Designing a minibinder against a lipoprotein from Cyanobacteriota

Target lipoprotein: MIRVALLFSLVLVTGCSSPRPTPRPDLNGLLRQSVNSRRDPSLGGRWLASLGQRNGRERVELIDLRNRSPVPLPGLNRADAQPISVSVSGDGQRLAVVQQREDRTELVLYRRKIGATQRLPLDPPGVPRSVSLDGSGRRLAVQVSRNGRWDVDLIRLP

Starting binder: MDELRVKAANSFILKLVFIYIEFIDWEFFDKDGELKVDIKFKPDKITEEEKEEFLKRIEEYTKIF

This is the structural model for those sequences.
């Protein structure tokens, strides 16, 4: 059996004074139940955002890990848009989404209190592929394809 | 460590586990706000080439962030 330790993986050291990592049974339990129906997870505090499969379509889903309950996202999962990447803020109130419409891929910010998306422009223009929203919800990293190369844009949000 | 980079690393590790879910045993932990994962490859489900691809993807993504 081969063990692979990541750079930030669990370290168990006899005689070490370092604090031990704390298991995440909330996350582990949910993912063991439903990981085959999900992809592209993003964790923000107690909130898990992902792309969930429903009737052959992927939709953005948000789960409150305290009770494993789905959260309504009115105005987000439009019939004419296919999500390809999602990230959620630490308070669960903002989701950054990359979504594909018929002839374009766009980056949007969804704010739960408003129930609406706002398109975020990319400068210079490019095709967004993935997003990561920080805990505060005010900083966003976007992987963008431009002229056959991958860039990472850092965007500040109000 | 910058909070945005920590968040991106946590998201990357989650996404990577999902990609290789049928080939690994995994468990997530929290350490000082950072998401950690203990991974064991399933020896009857993964080839040496797939293991090396997994490790290469980790290395590639850490260079971005």
């Amino acid at each position: 059996m081969i063990r692979v330790a990541l750079l930030f993986s669990l370290v168990l050291v006899t005689g070490c004074s370092s604090p031990r990592p704390t298991p995440r049974p909330d996350l582990n339990g949910l993912l063991r139940q439903s990981v085959n129906s999900r992809r592209d997870p993003s964790l923000g505090g107690r909130w898990l955002a992902s792309l969930g499969q429903r009737n052959g379509r992927e939709r953005v889903e948000l789960i409150d890990l305290r009770n494993r309950s789905p959260v309504p996202l009115p105005g987000l999962n439009r019939a004419d848009a296919q999500p390809i990447s999602v990230s959620v803020s630490g308070d669960g109130q903002r989701l950054a989404v990359v979504q594909q419409r018929e002839d374009r891929t766009e980056l949007v910010l969804y704010r739960r209190k408003i129930g609406a998306t706002q398109r975020l422009p990319l400068d210079p223009p490019g095709v967004p592929r993935s997003v990561s929203l920080d805990g505060s919800g005010r900083r966003l990293a976007v992987q963008v394809s431009r002229n056959g190369r991958w860039d990472v844009d850092l965007i500040r949000l109000p | 460590m910058d909070e945005l980079r920590v968040k991106a690393a946590n998201s990357f590790i989650l996404k990577l586990v999902f990609i290789y879910i049928e080939f690994i045993d995994w468990e997530f932990f929290d350490k000082d706000g950072e998401l950690k994962v203990d991974i064991k490859f399933k020896p009857d489900k993964i080839t040496e080439e797939e293991k090396e691809e997994f490790l290469k993807r980790i290395e590639e993504y850490t260079k971005i962030f």

All structures and changes in binding described here are computed predictions, and none has been checked by measurement.

1. The starting binder is the first parent, the design to beat, and it receives Phe18Tyr + Asp30Glu. Phe18, on helix 1, lies against target Leu31, Val35, Arg38, Arg39 and Pro41. Asp30, on strand 2, pairs backbones with target Thr22 and touches Arg24. The variant's affinity is estimated to be much higher than the parent's, and both mutations are kept. In a shifted pose, Tyr18 retains only target Arg39 and Pro41, while Glu30 adds contact with target Leu43 and a salt bridge to Arg24. Glutamate's longer reach may explain the gain, but neither mutation is tested alone.

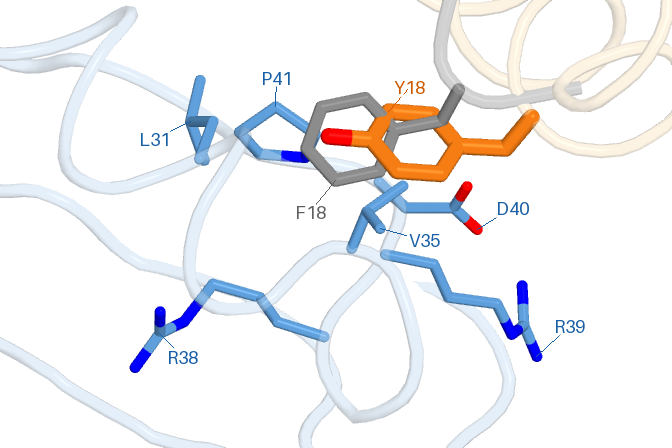
Phe18Tyr, with the old side chain gray, the new one orange, and target residues including Leu31, Arg39 and Pro41 blue. Throughout, dashed lines are the polar contacts of just the one model drawn; the text goes by what most predictions agree on, which may be fewer bonds.

2. Tyr18His + Lys40Met changes the ring resting on target Arg39 and Pro41, along with a strand 3 lysine that has no lasting target contact. This variant is predicted to bind far less avidly than the parent, which stays. The binder cannot be placed reliably. A smaller, more polar ring may cover the proline poorly, though Lys40Met could also contribute.

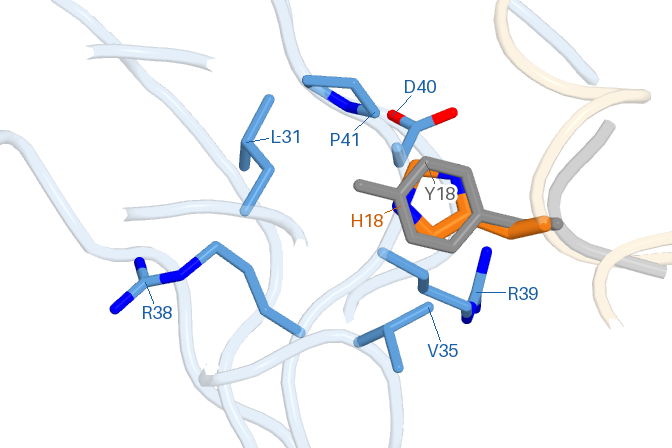
Tyr18His beside target Val35, Arg38, Arg39 and Pro41.

3. Leu35Phe alters a strand 3 residue that sits against target Pro41 and Leu43. Under this mutation, the interface is predicted to become much weaker, so leucine stays. The binder shifts, with Phe35 meeting target Arg24, Leu27, Arg46, Leu65 and Arg66 and pairing backbones with Gly45. The ring probably does not fit the leucine's site, and its new contacts do not appear to compensate.

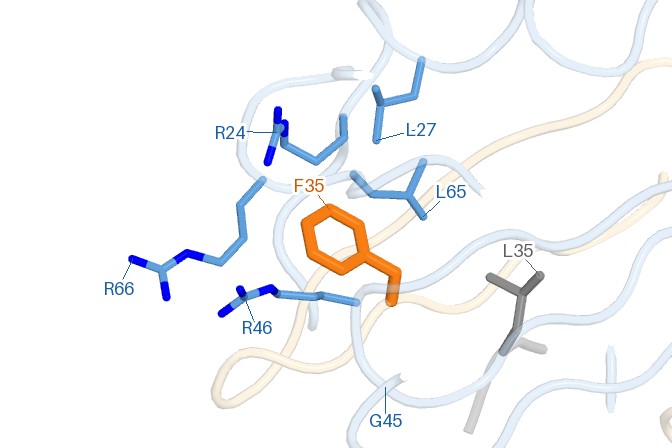
Leu35Phe near target Arg24, Leu27, Arg46 and Leu65, with the old binder overlaid on the new pose.

4. Tyr18Phe + Glu27Ile removes the hydroxyl from the ring on target Arg39 and Pro41. It also replaces a strand 2 glutamate that hydrogen-bonds to target Asn28 and forms a salt bridge with Arg32. The pair is expected to weaken the complex greatly and is dropped. No dependable binding mode emerges. Isoleucine cannot make the glutamate's polar bonds, a plausible cause, but undoing Phe18Tyr may matter too.

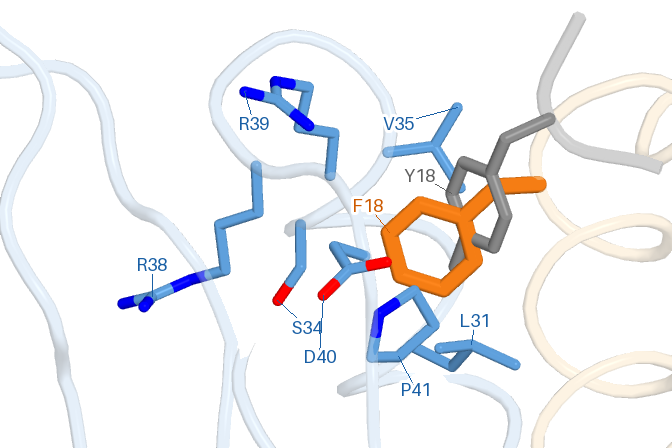
Tyr18Phe among target Leu31, Val35, Arg39 and Pro41.

5. Phe29Ile replaces a strand 2 ring that touches target Leu10 and Pro21. The result is modelled as a much looser binder than the parent, so Phe29 remains. The variant's position on the target is uncertain. Both side chains are hydrophobic, which suggests that shape matters: a flat ring can stack against proline in a way that a branched chain cannot.

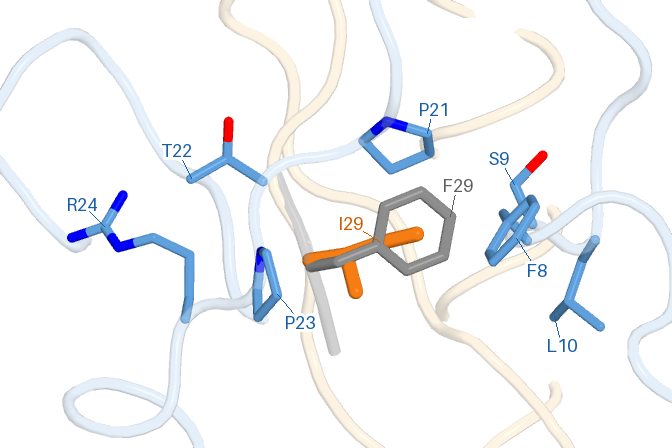
Phe29Ile with target Leu10, Pro21, Thr22 and Pro23.

6. In Leu4Ile + Tyr18Glu, the strand 1 leucine starts against target Asp134, Arg139, Leu140, Ala141 and Leu154, and the tyrosine against target Arg39 and Pro41. Affinity is estimated to be far lower than the parent's, and neither mutation is kept. The new contacts cannot be read with confidence. A charge may be a poor substitute for a ring over proline, although the altered branching at binder position 4 may share the blame.

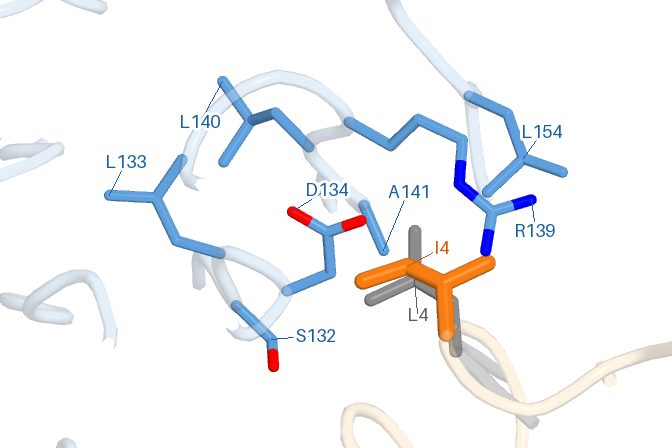
Leu4Ile near target Asp134, Arg139, Ala141 and Leu154.

7. Trp26Phe changes a strand 2 residue that lies on target Leu31 and Arg32 and hydrogen-bonds to the latter through its backbone. The variant is predicted to bind less avidly than the parent, so tryptophan stays. Phe26 keeps its hold on target Arg32 but loses Leu31, and binder Glu27 loses its hydrogen bond to target Asn28. In this pose, the smaller ring seems unable to span the patch.

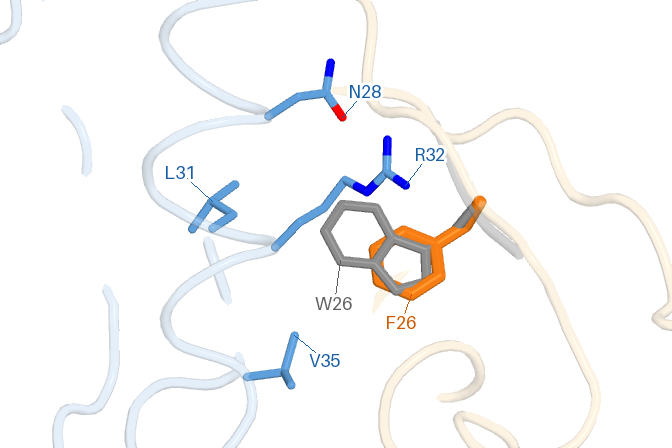
Trp26Phe with target Asn28, Leu31, Arg32 and Val35.

8. Lys40Phe + Phe41Trp changes neighbours on strand 3. Lys40 has no regular partner on the target, while Phe41 touches target Ile2. Under these mutations, the computed interface becomes much weaker, and the parent stands. No trustworthy arrangement is found. The added bulk may disturb the strand or its packing, but the two effects cannot be separated.

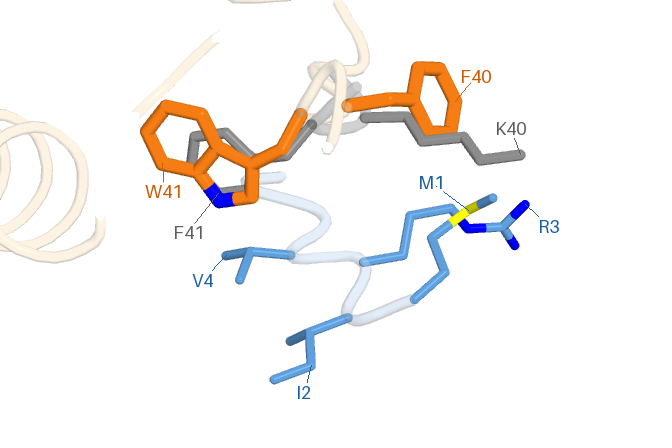
Lys40Phe + Phe41Trp near target Met1, Ile2, Arg3 and Val4.

9. Lys31Gly + Phe41Ala replaces a strand 2 lysine that grazes target Pro19 and Pro21, plus the ring on target Ile2. The combination is expected to weaken the complex sharply and is discarded. The binder's placement is unresolved, and such modest contacts hardly explain the loss. Its fold may suffer, since glycine and alanine both tend to support strands poorly.

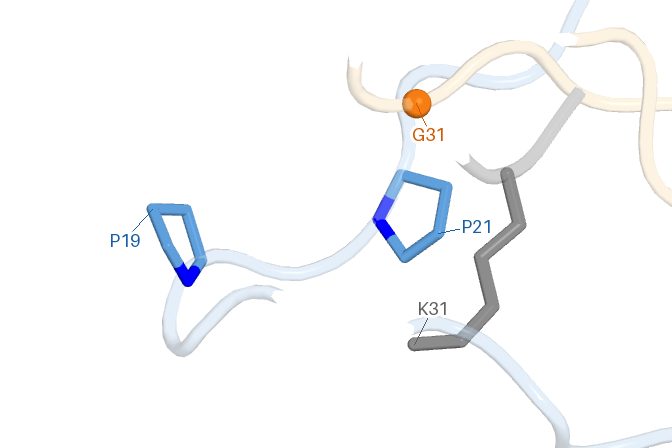
Lys31Gly beside target Pro19 and Pro21.

10. Leu35Ile swaps the leucine on target Pro41 and Leu43 for its isomer. The resulting binder is predicted to be far looser than the parent and is set aside. It has no well-defined pose. Together with Leu35Phe, this suggests that the position depends on leucine's particular shape as well as its hydrophobicity.

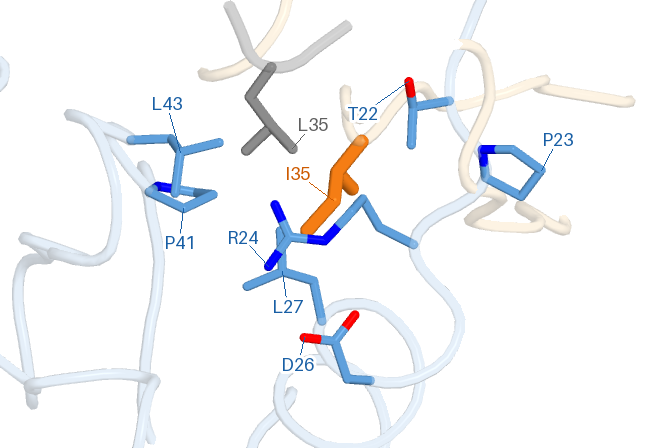
Leu35Ile near target Leu27, Pro41 and Leu43, with the variant overlaid on the parent's pose.

11. Arg5His + Ile21Leu alters a strand 1 contact with target Leu154 and a helix 1 contact with target Val35. The variant's estimated affinity is lower than that of the parent, which is retained. Both new residues keep those partners, and binder Tyr61 gains target Gln143. However, binder Leu4 leaves target Leu154, and binder Lys15 loses a hydrogen bond to the backbone of target Ile84. The cost may therefore be indirect, and it cannot be assigned to either mutation.

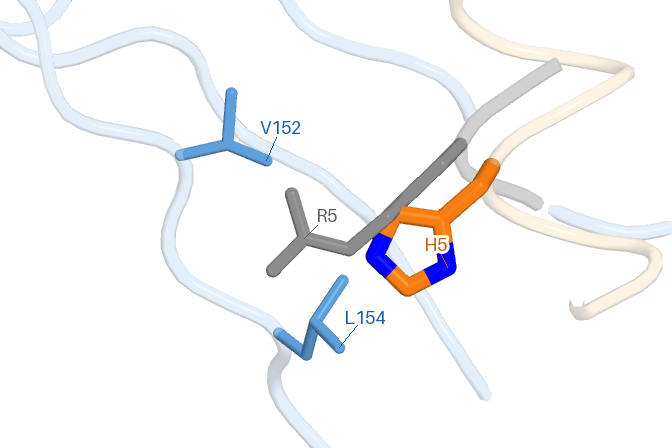
Arg5His beside target Val152 and Leu154.

12. Ala9Asn changes a loop residue, just before helix 1, that makes no persistent contact with the target. The variant is expected to bind far more avidly, and it becomes the parent. Asn9 has no stable target contact either, but the binder repositions. Its Ser11 now hydrogen-bonds to target Ser42 and Ser87, while its Asp2 loses a salt bridge to target Arg139 and its Leu4 leaves target Asp134 and Arg139. Asparagine readily forms turns and caps helices, so it may reshape the loop and seat helix 1 better.

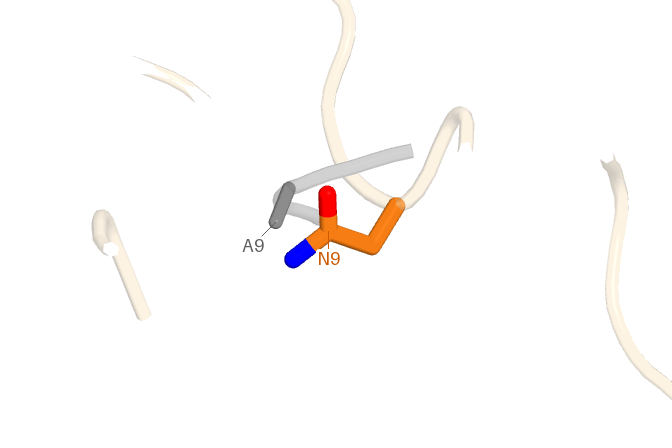
Ala9Asn, with the old binder overlaid on the new pose and no target residue near enough to draw.

13. Lys15Met + Tyr18Ile acts on helix 1 of the new parent. Lys15 forms a salt bridge with target Asp40 and hydrogen-bonds to the backbones of Asp40, Pro41 and Val86. Tyr18 now bonds to the backbone of target Leu31 and lies against Leu31, Val35, Arg38 and Pro41. Under these mutations, the interface is predicted to become much weaker, so neither is kept. Met15 merely brushes target Asp40, Ile18 retains only target Pro41, and binder Ser11 switches hydrogen-bond partners. Losing the polar anchors is the likely cost, though each mutation's share is unknown.

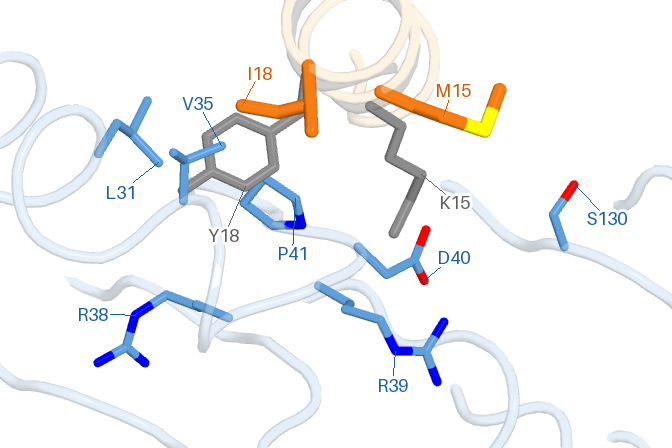
Lys15Met + Tyr18Ile with target Leu31, Val35, Asp40 and Pro41.

14. Phe28Asp + Glu30Tyr changes strand 2. Phe28 covers target Leu27 and Leu31, with its backbone bonded to Asn28. Glu30 pairs backbones with target Thr22 and forms a salt bridge with Arg24. The mutations are expected to weaken the complex severely, and the parent stays. No reliable structure results. Either could be responsible, since one brings a charge to a hydrophobic patch and the other removes a charge pair.

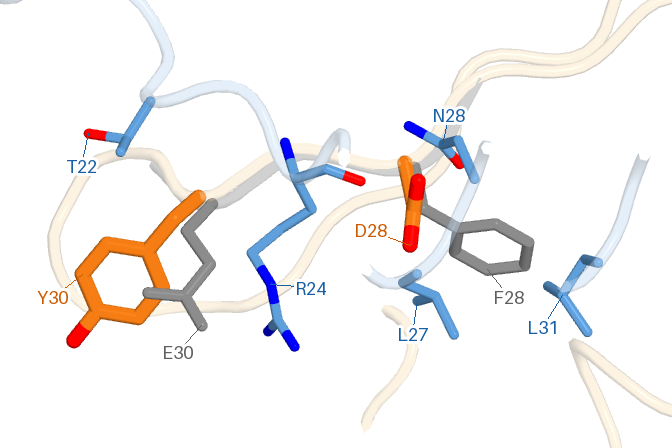
Phe28Asp + Glu30Tyr near target Thr22, Arg24, Leu27 and Leu31, overlaid on the parent's pose.

15. Phe28His changes only the ring on target Leu27 and Leu31. The result is computed to be a much looser binder than the parent, so Phe28 remains. Where the variant would sit is unclear. Histidine is aromatic but smaller and more polar, so the target's leucines appear to need a nonpolar partner, which also fits the aspartate variant.

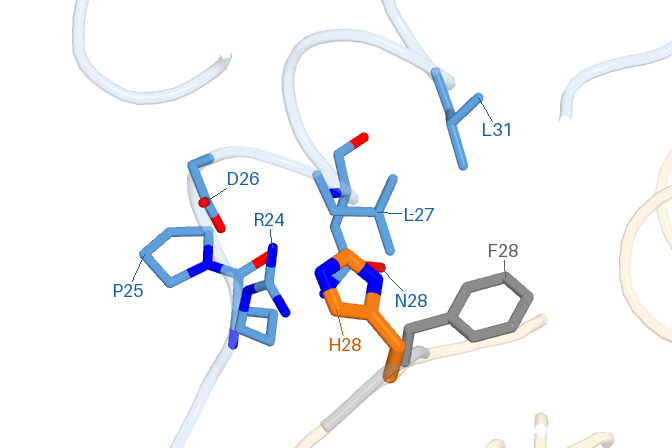
Phe28His near target Leu27, Asn28 and Leu31, overlaid on the parent's pose.

16. Trp26Phe is now made in the parent carrying Asn9, where Trp26 touches target Asn28, Leu31 and Arg32. The variant's affinity is estimated to be close to the parent's, and tryptophan is retained. Phe26 loses target Asn28 but keeps Leu31, Arg32 and the backbone hydrogen bond. Holding on to Leu31 may be what distinguishes this from variant 7, showing how a mutation's effect can depend on the pose it inherits.

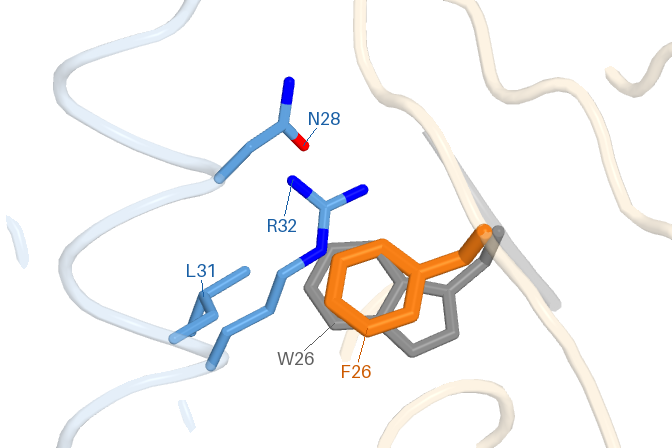
Trp26Phe with target Asn28, Leu31 and Arg32.

17. Glu27Ile + Tyr61Phe replaces the glutamate bonded to target Asn28 and Arg32, and a helix 2 tyrosine that rests on and hydrogen-bonds to target Gln143. Under this pair, the modelled interface becomes far weaker, and both are dropped. The binding geometry is uncertain. Neither new side chain can make the old polar bonds. Glu27Ile also appears in variant 4, which casts suspicion on it without isolating it.

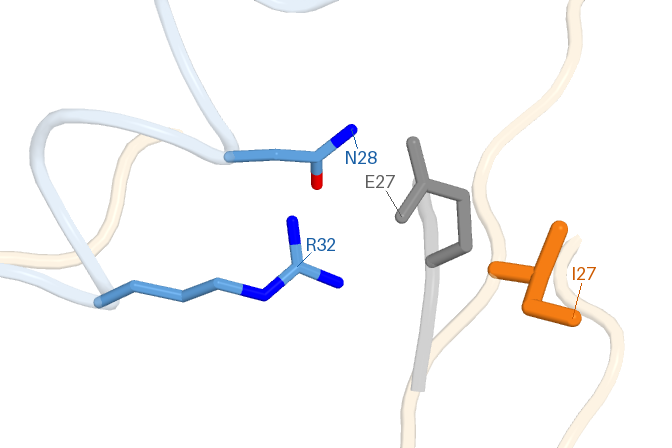
Glu27Ile beside target Asn28 and Arg32, overlaid on the parent's pose.

18. Lys15Leu + Phe65Gln replaces the lysine held by target Asp40 and nearby backbone, and the terminal ring lying across target Ser132, Asp134, Arg139, Leu140 and Ala141. The pair is expected to weaken the complex greatly and is not adopted. No convincing placement is found. Leucine cannot form the salt bridge and glutamine lacks a broad nonpolar face, so either loss could account for the result.

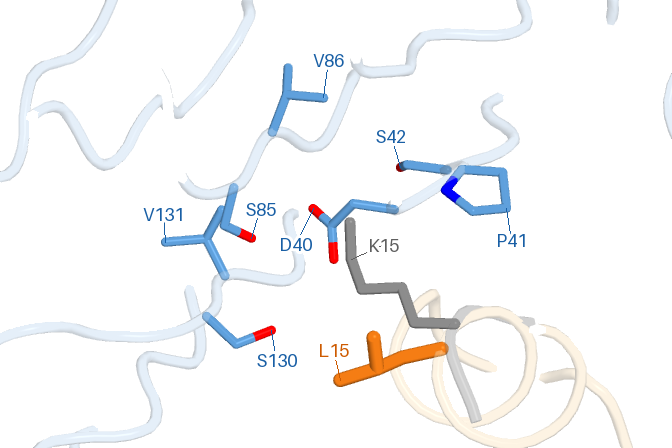
Lys15Leu near target Asp40, Pro41 and Val86, overlaid on the parent's pose.

The best design is variant 12, which carries Ala9Asn + Phe18Tyr + Asp30Glu. It has a confidently modelled interface and is predicted to bind far better than the starting binder.

Final binder: MDELRVKANNSFILKLVYIYIEFIDWEFFEKDGELKVDIKFKPDKITEEEKEEFLKRIEEYTKIF

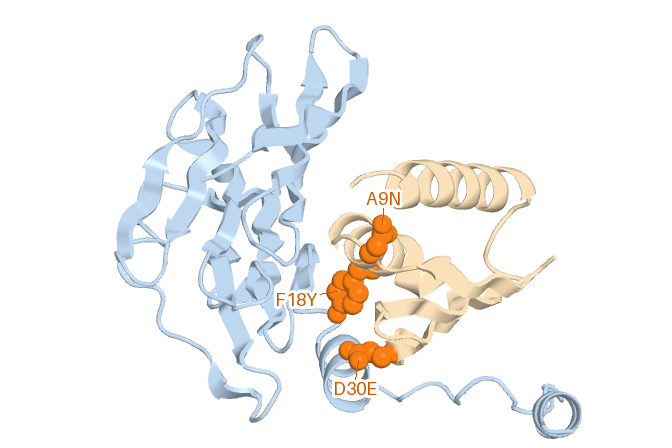
The whole final complex, with the target pale blue, the binder pale orange and the side chains that differ from the start as orange spheres.

The predictions favor a binder whose helix 1 combines polar anchors with packing: Ser11 for target Ser42 and Ser87, a positive Lys15 for target Asp40, and Tyr18, with both ring and hydroxyl, for the target surface around Leu31 and Pro41. Asparagine at binder position 9 seems to position this helix, and it is the only mutation predicted to bring a gain when made alone.

Along strand 2, they favor a ring at position 26 that reaches target Leu31, Phe28 over target Leu27 and Leu31, and Phe29 on target Pro21. Between and beside these rings, binder Glu27 and Glu30 pair with target Arg32 and Arg24. On strand 3, Leu35 fits against target Leu43. Binder Phe12, Tyr61 and Phe65 cover the target strands around Ser132, Ala141 and Gln143, though none is tested alone.

The clearest things to avoid in the binder are a polar residue at 28, isoleucine at 29, and a bulkier or differently branched residue at 35. Paired mutations also argue, less directly, against removing the charges at 15 and 27 or replacing Tyr18.